The starting design is a 91-residue minibinder modelled against a bacterial tautomerase.

Target sequence: MPIYTCTTAQGTLKAGAKGELAAEITRIHAEINHVPPAYVNVVFSELPQDSVYVGGEPGAPLLISGWARRGHPQEETTRLALELSAAASRITGIPERRILVVIQDSPARSAVEGGQVLPDPGQEKEWLSRHEA

Starting binder sequence: SPPSRVRDMTDEQRLALARRVAENVAALEAAGMTNPPRILLRAIKRALAEVGMRYKDLTNEEFGLLTRAMADVAIEAYRRGEPIDFAGFHF

Modelled complex:
């Protein structure tokens, strides 16, 4: 269920970087938040170079926006953001000073996946039991 | 003595239990079940029964230990290129 959007100016990412970055974002999120990798969404948005500005000038940052279900300890979210920034820098060659990672949360009840309203953390056992035959 | 609770299992025992959940999901899908949360619930119940446990007796903490082991199994499978999705459902 998490969604990561990676926004760059066109030409910022070298060939193969999207696939490598998507795989590494997936792995890191799954390991830190203890969720199956199959449910990590990664989307790339490459914009015209004149649509991306840093400090009032055209720039080539890597902007990673994440959404996840509320309820994770802040320490896990901070660790996740730090590891994503470091991994993104390693894969893309973009120095971390040009990478911004922001992870937001929202109540799980604001999300629908597979036609199901998602349970809040700590309610998963009871939520699942309601699907008895 | 064999553990009576999920919380008393070793990490390896929890991983083995989680692998049984994955196998039960595959069997239920092959048998024609299509409702992901129901498939997962039944797969978990079967795996617990094999080790003498009942779903209703799990604490929320123990359920979390099981779902963490399931995630670890899925992460290992993903690293091998053989992904497991637990019937298209997640926590």
């Amino acid at each position: 269920m998490p969604i990561y959007t990676c926004t760059t100016a066109q030409g910022t990412l070298k060939a193969g970087a999207k696939g490598e970055l998507a795989a590494e974002i997936t792995r890191i999120h799954a390991e830190i938040n203890h969720v199956p990798p199959a449910y990590v969404n990664v989307v790339f948005s490459e914009l015209p170079q004149d649509s991306v500005y840093v400090g009032g000038e055209p720039g080539a940052p890597l902007l990673i926006s994440g959404w996840a279900r509320r309820g994770h300890p802040q320490e896990e979210t901070t660790r996740l953001a730090l590891e994503l920034s470091a991994a993104a820098s390693r894969i893309t060659g973009i120095p971390e000073r040009r990478i911004l990672v922001v992870i937001q949360d929202s109540p799980a009840r604001s999300a629908v996946e597979g036609g199901q309203v998602l349970p809040d953390p700590g309610q998963e056992k009871e939520w699942l039991s309601r699907h008895e035959a | 003595s064999p553990p009576s609770r999920v919380r008393d299992m070793t990490d390896e025992q929890r991983l083995a239990l989680a692998r049984r959940v994955a196998e039960n999901v595959a069997a239920l899908e092959a048998a024609g079940m299509t409702n992901p949360p129901r498939i997962l619930l039944r797969a978990i119940k079967r795996a617990l029964a094999e080790v003498g446990m009942r779903y209703k007796d799990l604490t929320n903490e123990e359920f979390g230990l099981l779902t963490r082991a399931m995630a670890d199994v899925a992460i290992e499978a993903y690293r091998r290129g053989e992904p497991i999705d637990f019937a298209g459902f997640h926590f």

The structures and binding effects described here, however plausible, are computed predictions and not measurements.

Binder helix 2 lies against the target's C-terminal segment, where binder L40 and L41 meet target L128 and binder K45 forms a salt bridge with target E132. In the following loop, binder Y55 and L58 hold target K125. Helix 3 begins in the same region with binder F63, then carries A71, A74, I75 and Y78 across the target surface between T26 and P37. The binder's tail makes backbone hydrogen bonds to target Y39 and ends with F91 beside target W127.

Each candidate makes one change to the incumbent, the best design so far.

## Candidate 1: R79E

Put simply, R79E is predicted to leave this binder sticking to the target about as tightly as before. Binder R79 forms a salt bridge with target E31 but also lies near the positive target R27. Glutamate gives up the bridge and only grazes R27, so the lost attraction and the relieved repulsion may cancel. The starting design remains the incumbent.

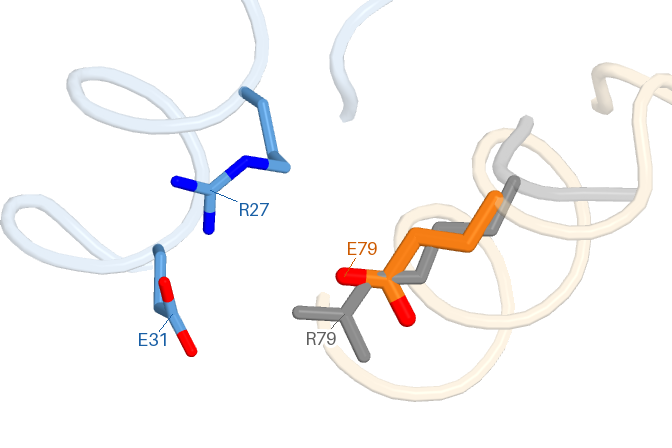
R79E beside target R27 and E31, with the old side chain gray, the new one orange and target residues blue. Dashes in these pictures mark polar contacts in a single prediction; the text goes by what most predictions agree on, which may be fewer bonds.

## Candidate 2: R42S

Under R42S, predicted binding is essentially unaffected. Binder R42, on helix 2, only brushes target A133, and serine makes no lasting contact. The tail loses its G88 hydrogen bond to target Y39 and its H90 contact with target M1, at no evident cost. The arginine appears dispensable, but the change is not kept.

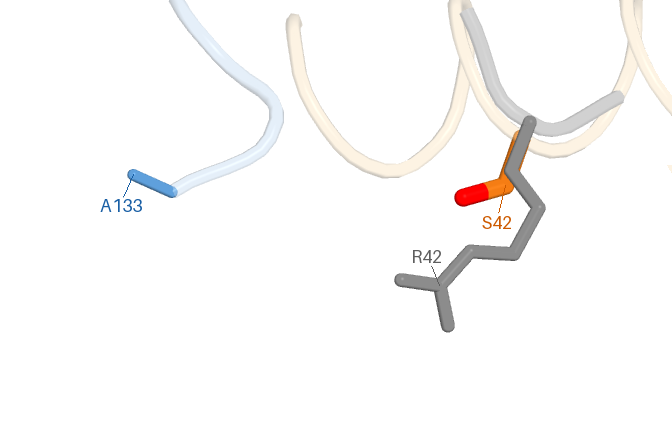
R42S shown with target A133.

## Candidate 3: A71M

Modelled binding after A71M is weaker. Binder A71, on helix 3, fits against target loop residues H34 and V35. Methionine meets target P36 instead, while binder I75 loses target A30 and E31, and binder Y78 loses target T26. The longer side chain probably disturbs the seating of the helix.

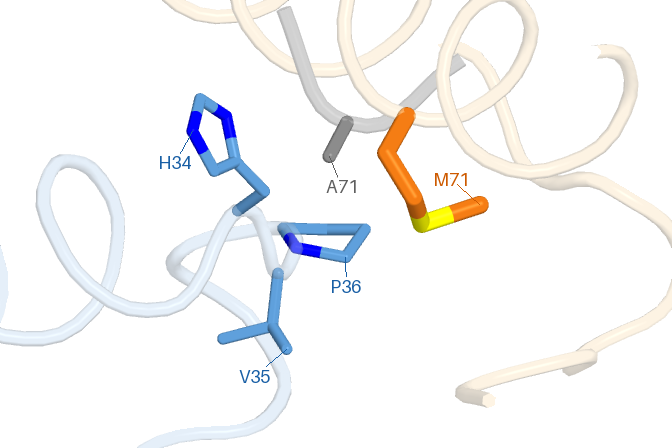
A71M against target H34, V35 and P36.

## Candidate 4: A71Q

The A71Q variant is predicted to lose much affinity. Glutamine stays against target H34 and hydrogen-bonds to its backbone, but gives up target V35. Neither that bond nor a new contact between binder H90 and target P36 compensates. Together with methionine, this suggests a site suited to a small side chain, perhaps with an added cost for burying a polar amide.

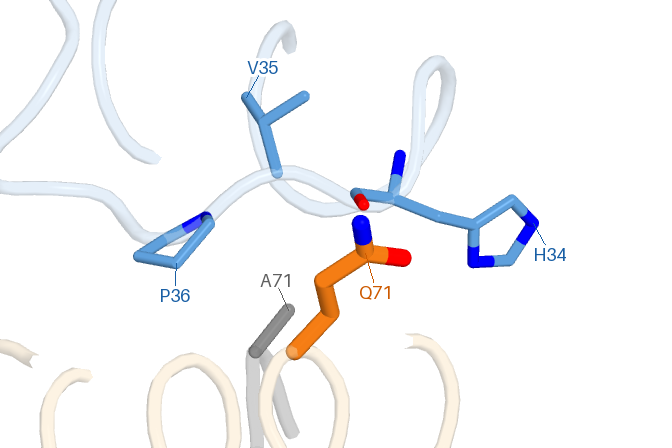
A71Q beside target H34, V35 and P36.

## Candidate 5: L58R

On this prediction, L58R would make binding far weaker. Binder L58 rests against target K125 and hydrogen-bonds to it through the backbone. The arginine variant cannot be placed reliably on the target, so its contacts offer no explanation. Repulsion from the lysine and loss of leucine's nonpolar packing are both possibilities.

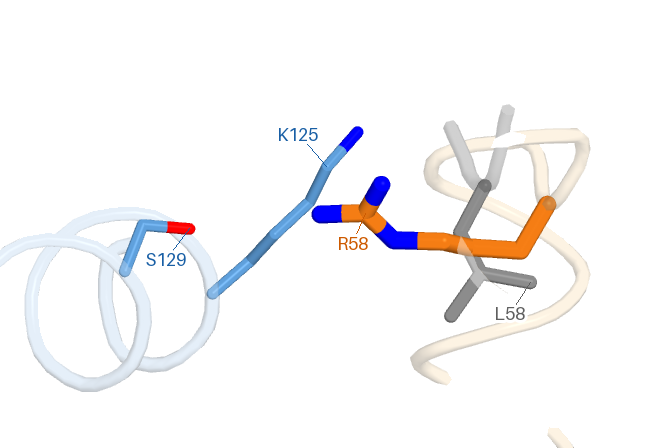
L58R shown with target K125 and S129.

## Candidate 6: D85F

Put simply, D85F makes this binder stick more tightly in the model. Binder D85, in the tail, touches target Y39 and makes a backbone hydrogen bond to it. Phenylalanine lacks that bond but lies against both target A38 and Y39, and binder F89 gains target P36. Covering this largely nonpolar patch plausibly outweighs the other losses: binder G88, F89 and H90 release target Y39, W127 and M1, respectively. D85F is carried forward.

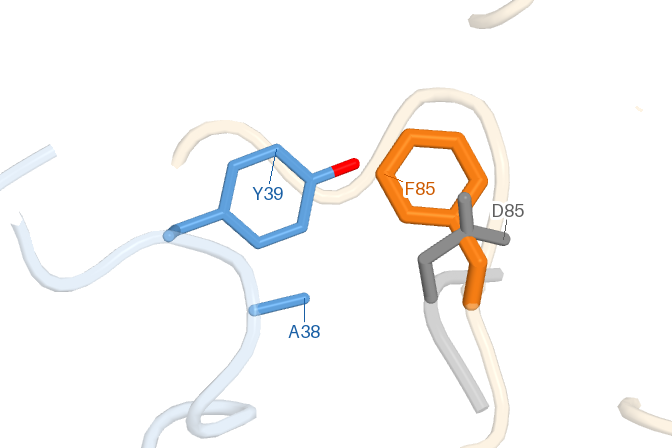
D85F against target A38 and Y39.

## Candidate 7: K56D

Under K56D, computed binding is better. Binder position 56, in the loop after helix 2, only skims target K125 with either residue. A negative charge in place of a positive one may favor the approach of that lysine without a salt bridge. Backbone hydrogen bonds also appear from binder G88 to target Y39 and from binder F91 to target R69. The incumbent becomes D85F+K56D.

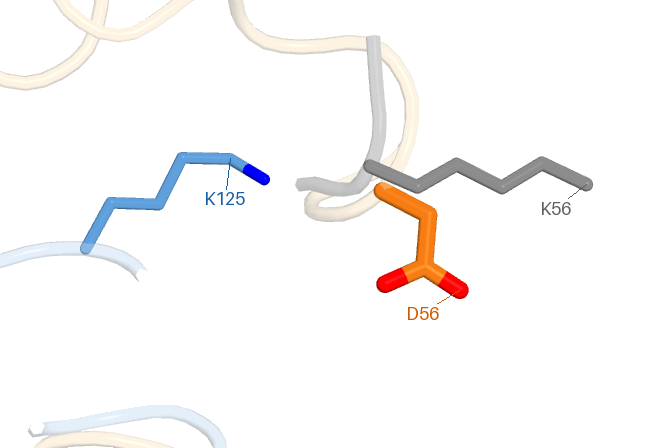
K56D near target K125.

## Candidate 8: R42E

Binding after R42E is expected to be weaker. In the incumbent, binder R42 makes only glancing contact with target E132, and glutamate has no steady partner. Since serine is tolerated here, a negative charge near E132 is a likelier cause than removal of the arginine.

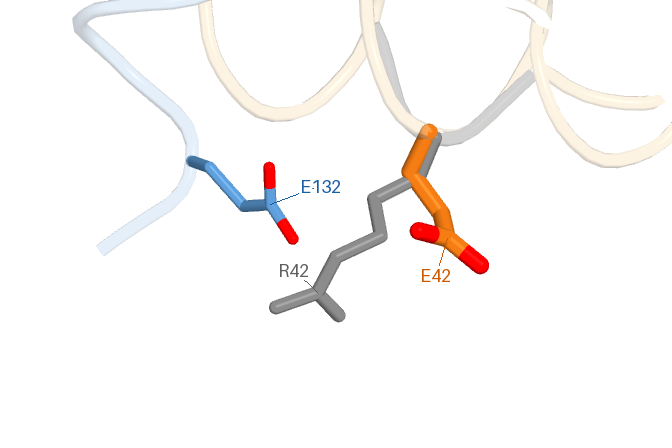
R42E shown with target E132.

## Candidate 9: A74M

The A74M variant suffers a large loss of predicted affinity. At this helix 3 position, alanine and methionine both lie against target P36. Binder L58 regains its hydrogen bond to target K125 and binder R79 moves clear of target R27, but binder F86 and G88 lose their backbone bonds to target Y39. The extra bulk may displace the neighboring tail.

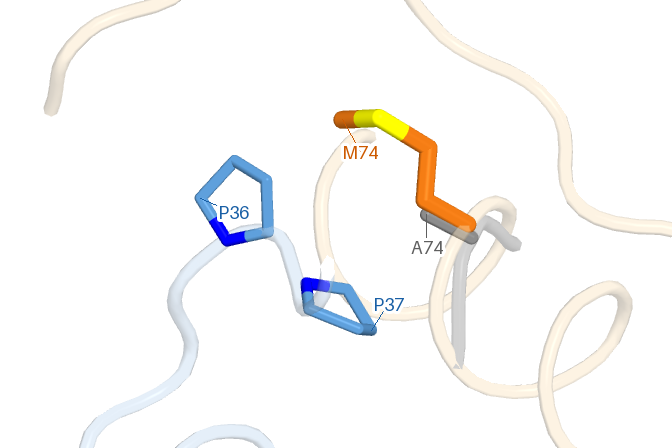
A74M beside target P36 and P37.

## Candidate 10: Y55E

On this prediction, Y55E would weaken binding greatly. Binder Y55 lies along target K125 and hydrogen-bonds to its backbone. Glutamate replaces these interactions with a salt bridge to the same lysine. Binder L41 also loses target S129, and binder G88 and F89 lose interactions with target Y39. A charge pair competing with water seems a poor substitute for the tyrosine's ring and hydrogen bond.

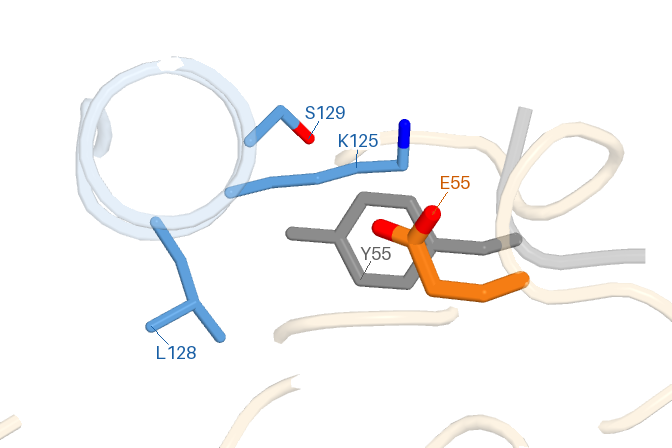
Y55E with target K125, L128 and S129.

## Candidate 11: Y78Q

Put simply, Y78Q is predicted to make this binder stick less tightly. Binder Y78, on helix 3, spans target T26, R27 and P37, whereas glutamine reaches only P37. Binder R38, G88 and F91 also lose hydrogen bonds to target H131, Y39 and R69, respectively. The broad ring probably bridges these parts of the target in a way a slender amide cannot.

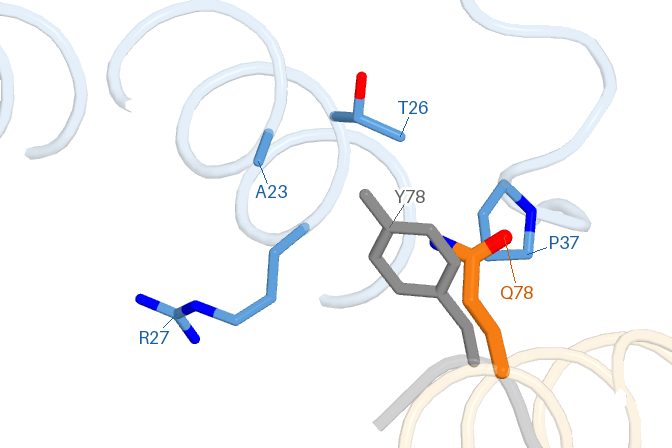
Y78Q among target A23, T26, R27 and P37.

## Candidate 12: R79K

Under R79K, modelled binding is worse. Lysine keeps the salt bridge with target E31 and now presses against the like-charged target R27. In the tail, binder F85 and F86 lose their hold on target Y39, and binder F89 trades target P36 for W127. Because glutamate forfeits the bridge without net penalty, these shifts may matter more than the bridge itself.

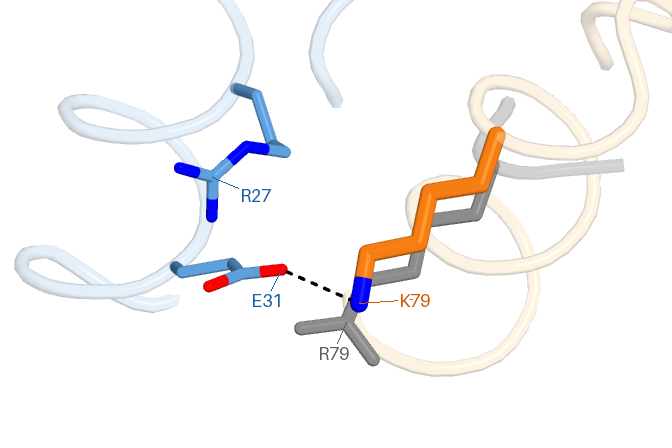
R79K beside target R27 and E31.

## Candidate 13: F91L

Predicted binding after F91L is much weaker. The binder's terminal F91 nestles among target P119, E124 and W127, with a backbone hydrogen bond to target R69. Leucine retains only P119 and E124, while binder F89 and H90 lose packing against target Y39 and W127, respectively. Hydrophobicity alone appears insufficient where a larger, flat ring can reach the tryptophan.

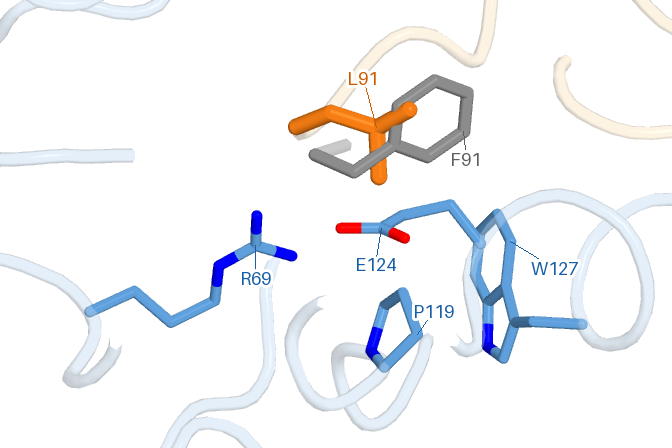
F91L among target R69, P119, E124 and W127.

## Candidate 14: G88Y

The G88Y variant loses a great deal of computed affinity. The backbone hydrogen bond from this tail position to target Y39 survives, and binder A71 gains target P36. However, binder F85 comes away from target A38 and Y39, and binder P37 from target Q116. Glycine's small size or backbone freedom may be what lets the tail seat F85.

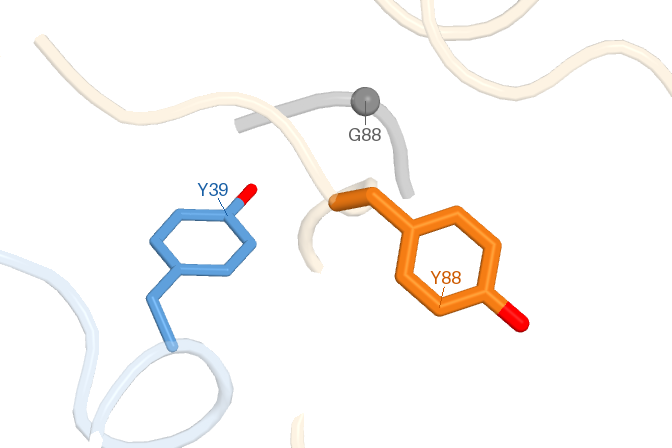
G88Y near target Y39, with the old binder laid onto the new pose.

## Candidate 15: A87P

On this prediction, A87P would make binding stronger. Both alanine and proline hardly reach target Y39, and the only gain is a backbone hydrogen bond from binder L58 to target K125, so local contacts do not explain the result. Proline restricts backbone rotation and may hold the tail nearer its bound shape. The incumbent becomes D85F+K56D+A87P.

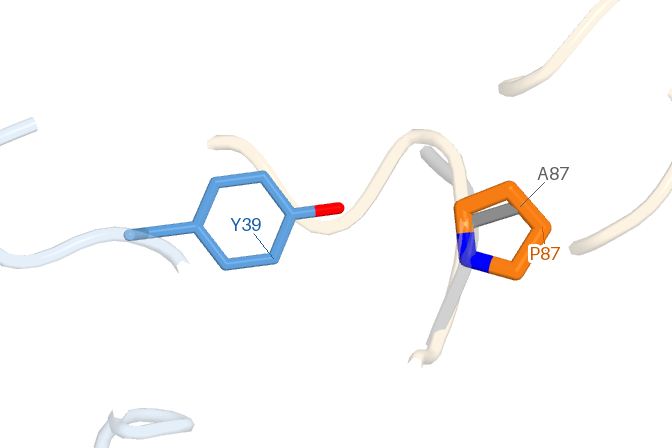
A87P near target Y39.

## Candidate 16: F63W

Put simply, F63W is expected to make this binder stick far less tightly. Tryptophan meets the same target residues as binder F63, namely E124, K125 and L128. Although binder P37 gains target W127, binder L58 loses its hydrogen bond to target K125 and binder F89 lets go of target Y39. The larger ring may fit only by shifting other parts of the interface.

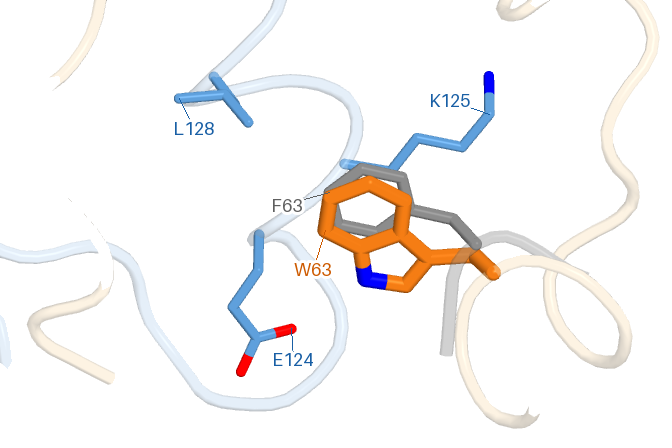
F63W against target E124, K125 and L128.

## Candidate 17: R42F

Under R42F, predicted binding is about the same. Phenylalanine settles against target E132, whereas arginine only grazes target A133. Binder R38 trades its contacts with A133 for a hydrogen bond to the E132 backbone, and binder Y78 loses its bond to the backbone of target A23. The gains and losses seem to balance, and the incumbent stands.

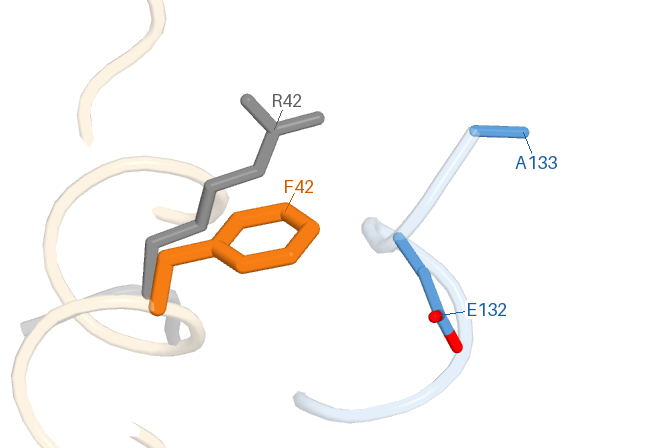
R42F beside target E132 and A133.

## Candidate 18: A74V

Computed binding after A74V is far weaker. Valine meets target P37 instead of P36, binder Y78 loses its hydrogen bond to target A23, and binder F89 detaches from target Y39. As with methionine, added bulk coincides with lost tail contacts, suggesting room for little more than a methyl group. The change is not kept.

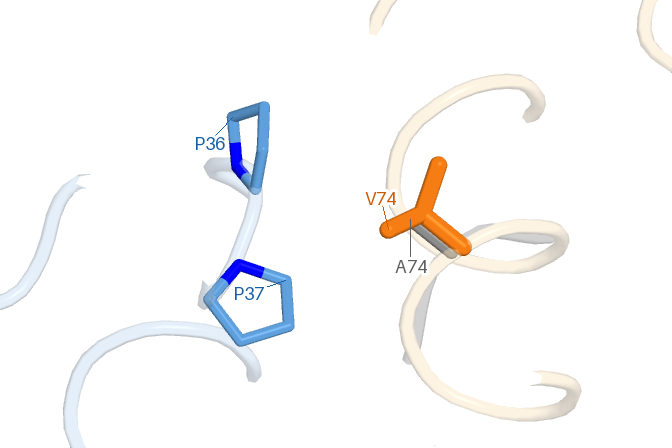
A74V against target P36 and P37.

## The final design

The best design is K56D+D85F+A87P. It is predicted to bind far better than the starting design, and its interface is modelled with confidence.

Final binder sequence: SPPSRVRDMTDEQRLALARRVAENVAALEAAGMTNPPRILLRAIKRALAEVGMRYDDLTNEEFGLLTRAMADVAIEAYRRGEPIFFPGFHF

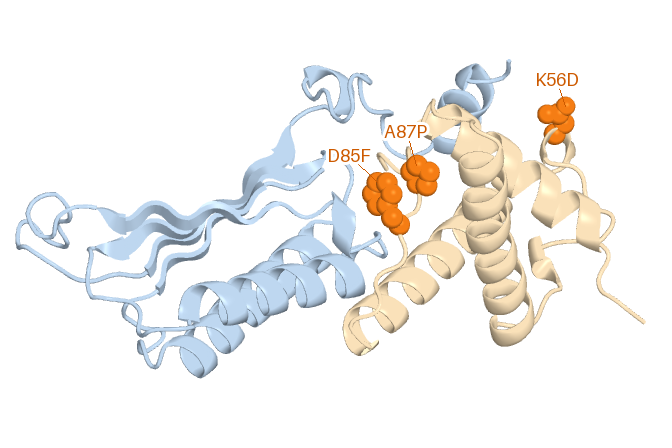
The whole final complex, with the target pale blue, the binder pale orange and the side chains of K56D+D85F+A87P as orange spheres.

## What this target wants

Around the target's C-terminal helix, the predictions favor aromatic and nonpolar binder residues of particular sizes: Y55 and L58 at target K125, F63 at target E124, K125 and L128, and F91 at target P119 and W127. Glutamate at 55, arginine at 58, tryptophan at 63 and leucine at 91 all carry large predicted costs. Binder L40, L41 and K45 also contact this region, although no candidate tests them.

Along target H34 to P37, the predictions favor alanine at binder positions 71 and 74, where every larger residue tried does worse. Further along helix 3, they prefer tyrosine to glutamine at 78, and arginine to lysine at 79, where glutamate is roughly neutral.

At target A38 and Y39, they favor a binder tail with phenylalanine at 85, proline at 87 and glycine at 88, its backbone hydrogen-bonded to Y39. At the rim, they favor aspartate over lysine at binder 56, near target K125, while binder 42 accepts arginine, serine or phenylalanine but disfavors glutamate near target E132. On these predictions, the things to avoid are bulk where the fit is already close, added like charge at the rim, and exchanging an aromatic contact for a polar one.